# Reading the interface of a phosphatase-family minibinder

The starting design was a 77-residue minibinder modelled against a Pseudomonadota alpha-ribazole phosphatase/probable phosphoglycerate mutase. Every structure and binding effect described here was computed, not measured.

Target sequence: MSVTTFDLMRHGEPEGGRKFRGALDDPLSATGWAQMRAAVADVRPWDLVLSSPLRRCAEFAAELAERHELPLTVVPELREIGFGAWEGLRVREVEARYGEALTRFWRDAESYTPPGAEPIGEFDRRVATAWAQMQAIAAGRHALVVCHGGVIRLLLRQVLGLPLARIWRVDVPYAALSRVEVHPEPDGSALPVLVFHAGRVA

Starting binder: MSAVDRVFEELAARRDPRRSPRRFAVEFYQEAIARGVLPPSTTLTVDRAPRPLPRSEYTISLPLPDGRWANIRFTPN

Co-folded model of the target and the binder:
């Protein structure tokens, strides 16, 4: 049985500057397009492309898949954590409206859910479902996965066993690439290995 | 014709000589979700049609709510 390889890519900078987005479906900015194109320039290691359904991921994923004539699969469970009432707000606006809630969220996301937002445990569960889906789709191949900072943190949690409360300790810059290899075991289990985080493919 | 097929046909009828098959598939998917004819939980796959079909053809594959898969074959012009 063959190793399955995932290159996990965070989307580039979206239009509208720094703010909480979640389900807010802003497209990539010109800067964001440049960041992502630079990160993958002149390399062709992938057999398929997997993407979040959100525009900031799916539009780039479609461009890349077209350029390299790759199959593209959109996986809905790869969408970013829902931020509810915080969507569209800058950090200072959240601090002004919600006091210390932002600090509570970054320190221990399990202890606080923004109004109308997706609880971190539900986000974790659906990303775990997406992880299993991706392994089945990509089995024995090398996939590019275009997704989000929160999703990448939870995928790395699946690989490394990070506590859910501590996922925000992993920094995931725009257009960052991380490689995970999944090694099949004789008993039918899988051994995931983080090869690099926030590296460059070239 | 199903509601999904109607969205597909409406978008396909817009002539665009530079239409990218994968970009078109994503546009169709987003529109179908926006119109409520596909659940937001729908997985989309787009690729060239498998052999022995011509290499100019593409397939969009979608799971339907009843557990079946819709497969739409098209050429990009």
């Amino acid at each position: 049985m063959s190793v399955t390889t995932f290159d996990l890519m965070r989307h580039g900078e979206p239009e509208g500057g720094r703010k909480f987005r979640g389900a807010l479906d802003d497209p990539l900015s010109a800067t964001g397009w440049a960041q992502m194109r630079a990160a993958v320039a002149d390399v062709r290691p992938w057999d398929l492309v997997l993407s979040s359904p959100l525009r900031r991921c799916a539009e780039f994923a479609a461009e890349l898949a077209e350029r390299h004539e790759l199959p593209l699969t959109v996986v809905p469970e790869l969408r970013e954590i829902g931020f509810g009432a915080w969507e569209g707000l800058r950090v200072r606006e959240v601090e002004a409206r919600y006091g210390e809630a932002l600090t509570r969220f970054w320190r221990d996301a399990e202890s606080y859910t923004p109004p109308g937002a997706e609880p971190i445990g539900e986000f974790d569960r659906r990303v775990a479902t997406a992880w299993a889906q991706m392994q089945a789709i990509a089995a024995g191949r090398h996939a590019l996965v275009v997704c989000h900072g929160g999703v990448i943190r939870l995928l790395l949690r699946q690989v490394l066993g990070l506590p859910l409360a501590r996922i925000w300790r992993v920094d995931v810059p725009y257009a960052a690439l991380s490689r995970v290899e999944v090694h099949p075991e004789p008993d039918g289990s899988a051994l995931p290995v983080l090869v690099f985080h926030a590296g460059r493919v070239a | 014709m199903s509601a999904v097929d109607r969205v597909f046909e409406e978008l396909a009828a817009r002539r665009d000589p530079r239409r990218s098959p994968r970009r078109f598939a994503v546009e169709f998917y987003q529109e179908a979700i926006a119109r409520g004819v596909l659940p937001p939980s729908t997985t989309l796959t787009v690729d060239r049609a498998p052999r022995p079909l011509p290499r100019s053809e593409y397939t969009i594959s979608l799971p339907l709510p009843d557990g079946r898969w819709a497969n739409i074959r098209f050429t990009p012009n």

The binder's first strand paired with a target strand, its L44 and V46 making backbone hydrogen bonds to target V74 and L72. From its second helix, R22 formed a salt bridge with target E66 and Y29 rested on target V74. Each design below was made from the best so far, called the parent, and compared with it. All substitutions were in the binder.

## 1. Y29→Q

Y29, on the second helix, lay against target V74. Glutamine was predicted to be helpful, and this design became the parent. Q29 still touched V74, hydrogen-bonded to its backbone and reached target P76. Satisfying a backbone polar group may explain the gain, although contacts elsewhere also shifted.

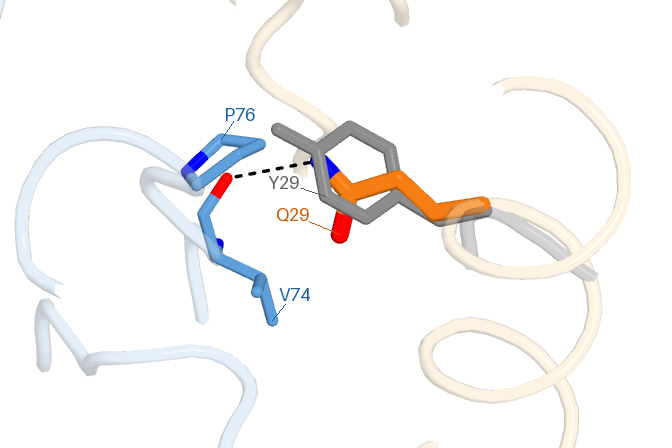
Y29→Q near target V74 and P76, with the old side chain gray, the new one orange and target residues blue. Only one of the repeated predictions is pictured each time, with dashes for its possible hydrogen bonds; some don't hold up in repeat predictions, and the text doesn't count them.

## 2. R22→F, Q29→Y

R22 lay across target A62, A65, E66 and L72, while Q29 bonded to target V74. The pair was predicted to be helpful and was carried forward. F22 covered the same patch without a salt bridge, and Y29 touched target P53 and V74. With tyrosine restored, R22→F alone separated this design from the start. Its ring probably suited that largely nonpolar patch.

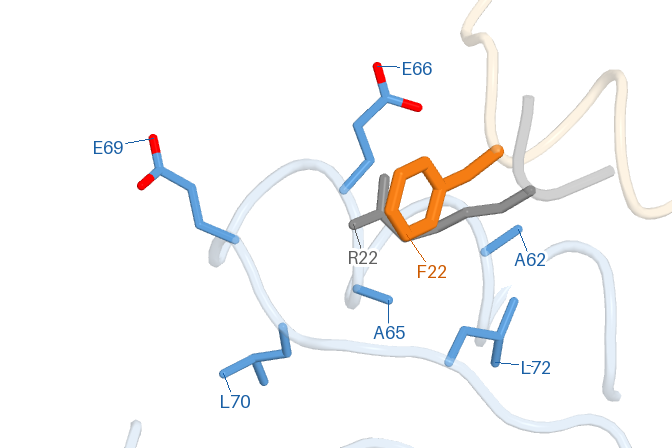
R22→F among target A62, A65, E66 and L72.

## 3. F22→R, Q30→R, R48→K, R51→E

F22 covered the nonpolar patch, helical Q30 bonded to the backbone of target P53, strand residue R48 touched target E69, and loop residue R51 had no steady partner. The set was predicted to be harmful. R22, R30 and K48 formed salt bridges with target E66, D25 and E69, but losing the ring or placing R30 near the positive target R55 may have outweighed them.

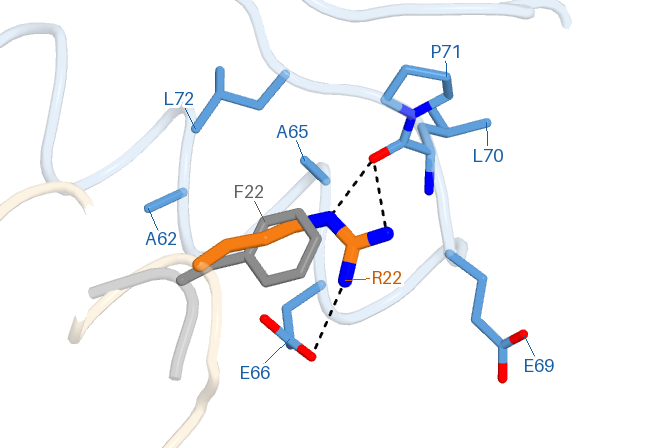
F22→R beside target A62, A65, E66 and E69.

## 4. V46→A

V46 met target L72 through both backbone and side chain. Alanine was predicted to be very harmful. The backbone bond survived but the side-chain contact vanished, suggesting that this parent relied on valine's nonpolar bulk.

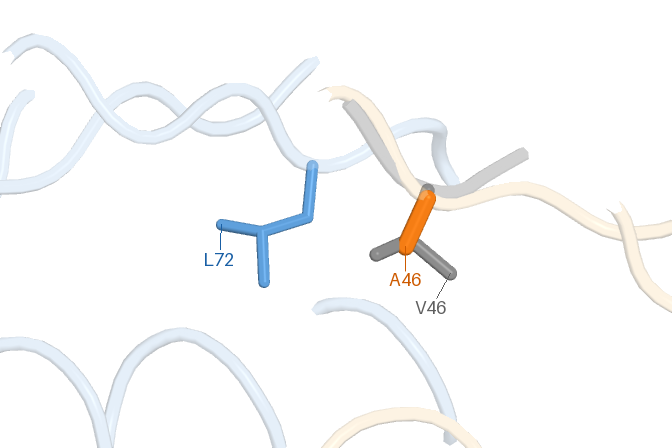
V46→A opposite target L72.

## 5. Y29→F, P40→Q, R48→L, R68→A

Y29 touched target P53 and V74, and loop residue P40 grazed target P76. R48 and third-strand R68 both met target E69. Together the substitutions were predicted to be harmful. F29 kept only V74, R68's salt bridge disappeared, and L48 lacked R48's hydrogen bond to the backbone of target E66. Any of these losses could have contributed.

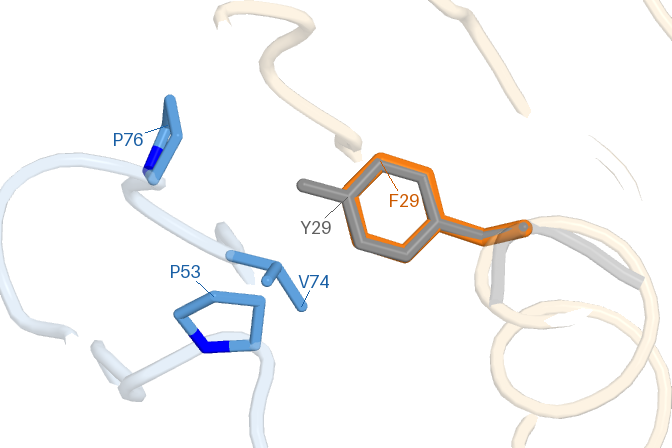
Y29→F near target P53, V74 and P76.

## 6. A34→R, V46→A

Helical A34 made no lasting contact, whereas V46 paired with target L72. This combination was predicted to be very harmful. Neither new residue held a steady contact, so weakened strand pairing was a likely cause.

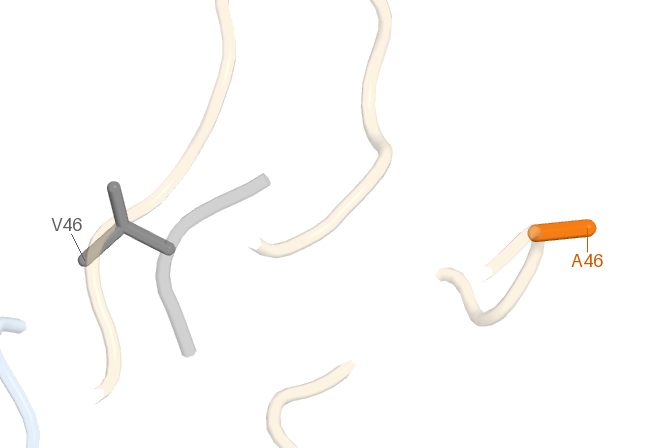
V46→A, with the old binder laid onto the new pose and no target residue close enough to draw.

## 7. R23→N, L44→Y, T45→H, V46→Y

Helical R23 touched target W33 and A62 and formed a salt bridge with target E59. Binder residues 44–46 ran along target L72–V74. Replacing all four was predicted to be very harmful. The strand's backbone bonds persisted and H45 bonded to target T73, but N23 disengaged and Y46 lost the packing against L72. No single cause could be isolated.

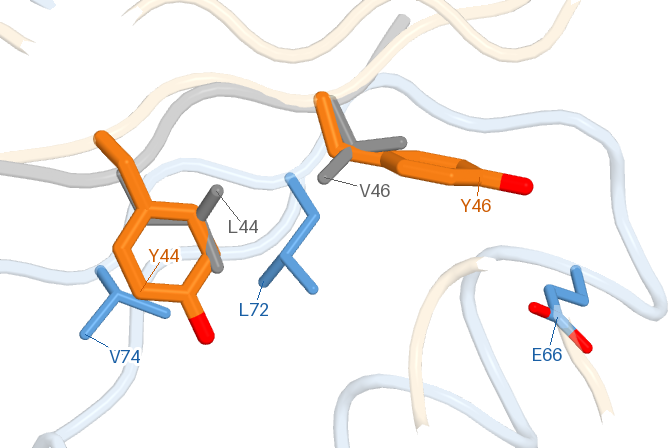
L44→Y and V46→Y with target E66, L72 and V74.

## 8. R23→V, Q30→V, D47→E, R48→A

The old residues contacted target E59, P53, P71 and E69, respectively, among others. The changes were predicted to be harmful. V23 kept only target A62 and E47 stayed on P71, while V30 lost the hydrogen bond and A48 lost contact. Removing several polar interactions probably accounted for the decline.

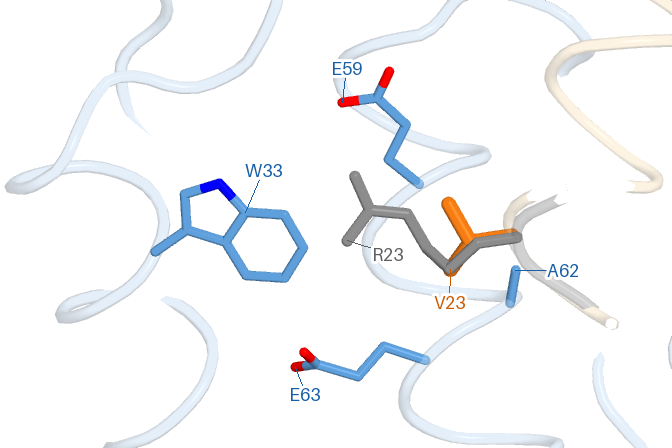
R23→V near target W33, E59 and A62.

## 9. D47→W

D47, on the first strand, rested on target P71. Tryptophan was predicted to be harmless, and the parent stayed. W47 touched the same proline, suggesting that charge and size mattered little here.

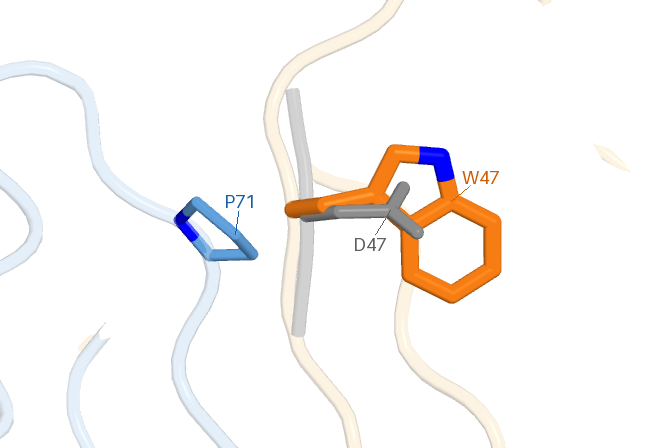
D47→W against target P71.

## 10. R23→M

R23 reached target W33, E59 and A62. A methionine there was predicted to be harmless, though it was not retained. M23 simply lay against E59, so the salt bridge appeared dispensable.

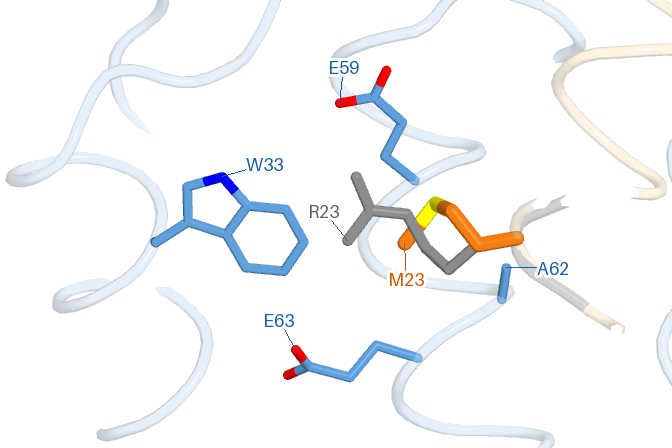
R23→M beside target W33, E59 and A62.

## 11. R23→F

The same arginine, spanning target W33, E59 and A62, became aromatic. This too was predicted to be harmless and left the parent in place. F23 touched W33 and E59, perhaps standing in for the arginine's long hydrocarbon stem.

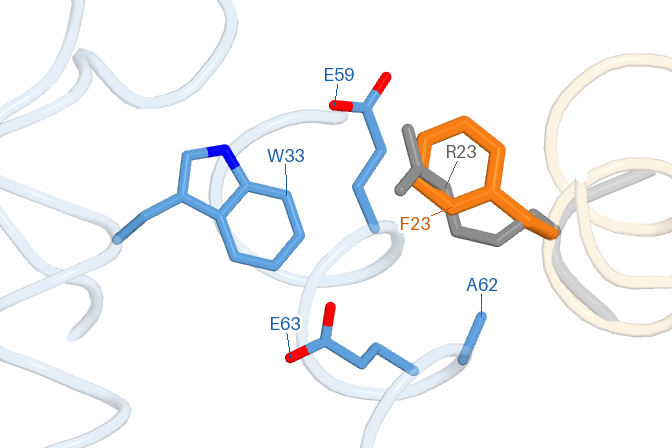
R23→F with target W33, E59 and A62.

## 12. Y29→E, P40→I, S41→Y, D47→Y

Y29 covered target P53 and V74, loop residues P40 and S41 skimmed target P76, and D47 met target P71. The set was predicted to be very harmful. Y41 gained contacts with target P76, E77 and R79, but E29 scarcely reached V74. Putting a charge at that nonpolar site was a plausible, unisolated cause.

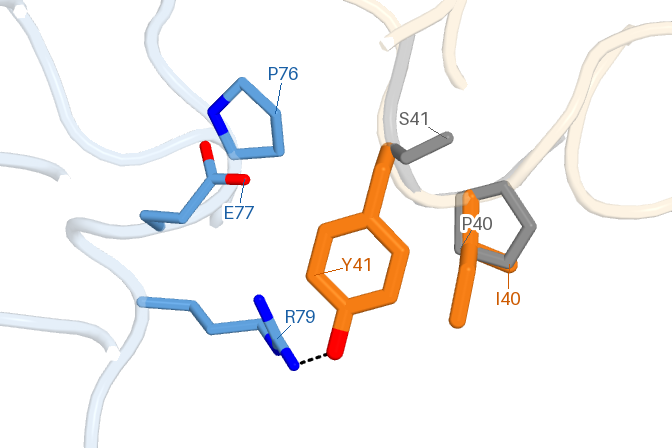
S41→Y and P40→I near target P76, E77 and R79.

## 13. F22→V, R23→F, Y29→F, R48→G

F22 and R23 faced the target helix, Y29 touched target P53 and V74, and R48 met target E66 and E69. These substitutions were predicted to be very harmful. V22 no longer reached target A65 or L72, F29 lost P53, and G48 had no steady contact. Since R23→F alone had been tolerated, these other losses seemed likelier causes.

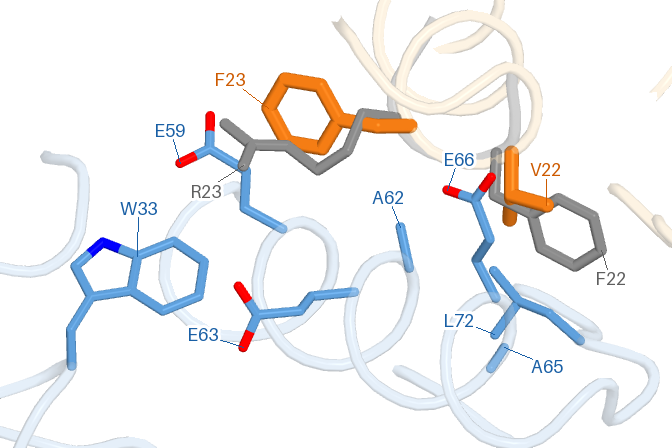
F22→V and R23→F facing target E59, A62, A65, E66 and L72.

## 14. T43→K

T43, on the first strand, only brushed target T73, V74 and P76. Lysine was predicted to be harmless and was not kept. It settled against T73, apparently a peripheral contact.

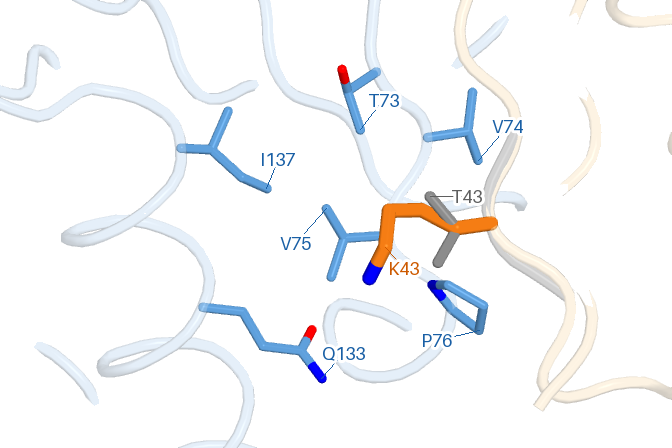
T43→K beside target T73, V74 and P76.

## 15. S20→R, A32→L, V46→A, D47→W

Loop residue S20 hydrogen-bonded to target E66, helical A32 had no steady partner, and V46 and D47 touched target L72 and P71. The combination was predicted to be helpful and became the parent. R20 formed a salt bridge with target E63, L32 stayed off the interface, A46 kept its backbone bond, and W47 lay on P71. The new charge pair may have helped, but the contacts did not establish why V46→A was now tolerated.

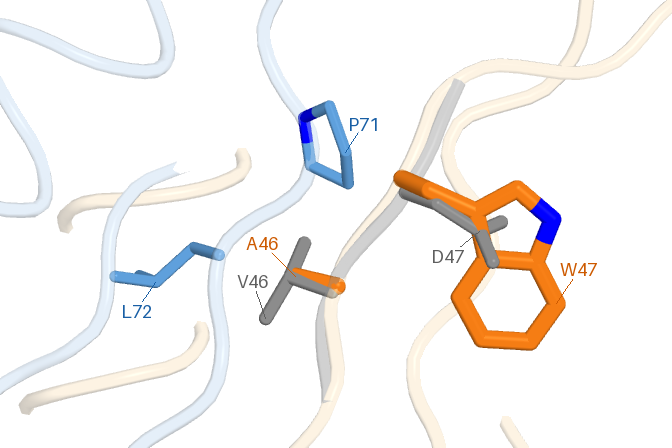
V46→A and D47→W opposite target P71 and L72.

## 16. W47→Y

W47 rested on target P71. The smaller ring was predicted to be harmless, and the parent stood. Y47 kept that contact, again suggesting a permissive position.

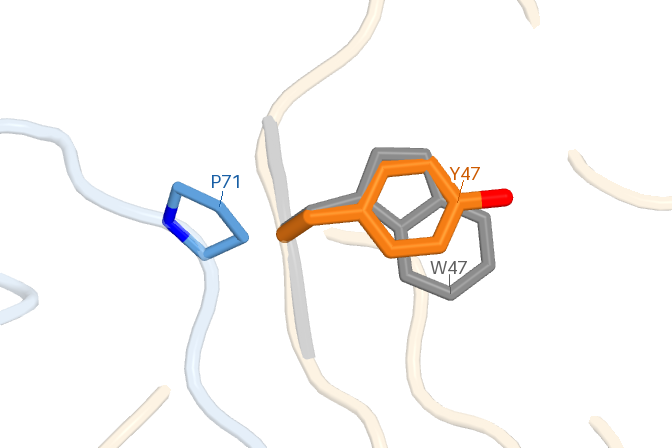
W47→Y against target P71.

## 17. R23→E, A46→I

R23 formed a salt bridge with target E59, and A46 bonded to the backbone of target L72. The pair was predicted to be very harmful. I46 restored packing against L72, but E23 hardly touched the target. Repulsion from the acidic target helix was a reasonable explanation, although neither substitution was tested alone.

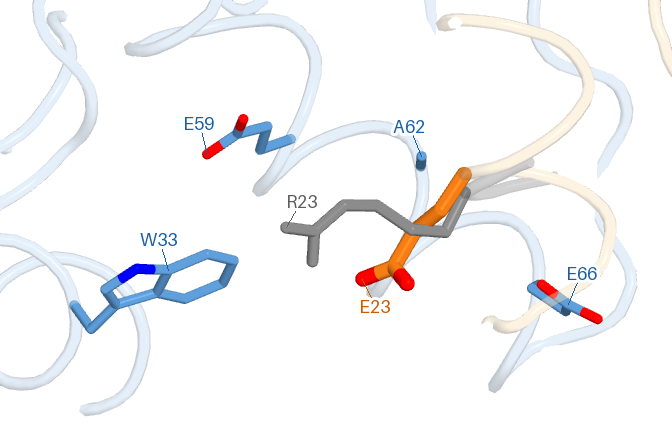
R23→E near target W33, E59, A62 and E66.

## The resulting binder

Design 15 was the best overall and was predicted to be far better than the start. It carried S20→R, R22→F, A32→L, V46→A and D47→W.

Final binder: MSAVDRVFEELAARRDPRRRPFRFAVEFYQELIARGVLPPSTTLTAWRAPRPLPRSEYTISLPLPDGRWANIRFTPN

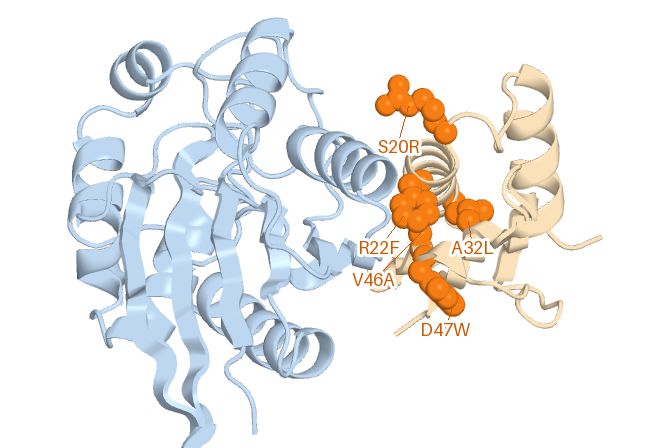
The final complex, with the target pale blue, the binder pale orange and side chains that differ from the start as orange spheres.

## What this target wants

The predictions favored a binder that engaged both the target's helix and its neighboring strand. The clearest preference was phenylalanine at binder position 22, covering target A62, A65 and L72. Nearby, the best design paired R20 with target E63, while position 23 accepted arginine, methionine or phenylalanine. At position 29, tyrosine or glutamine served against target V74, though glutamine was never tried with F22. Binder Q30, R48 and R68 seemed worth keeping, on evidence from combined substitutions only.

Along the strand, the favored designs kept backbone bonds from binder positions 44 and 46 to target V74 and L72. Valine was the safer choice at 46, since alanine succeeded in just one combination. Positions 43 and 47 were tolerant. The predictions cautioned against shrinking F22, placing glutamate at 23 or 29, and crowding the paired strand with aromatic rings, although each warning came from designs with several substitutions.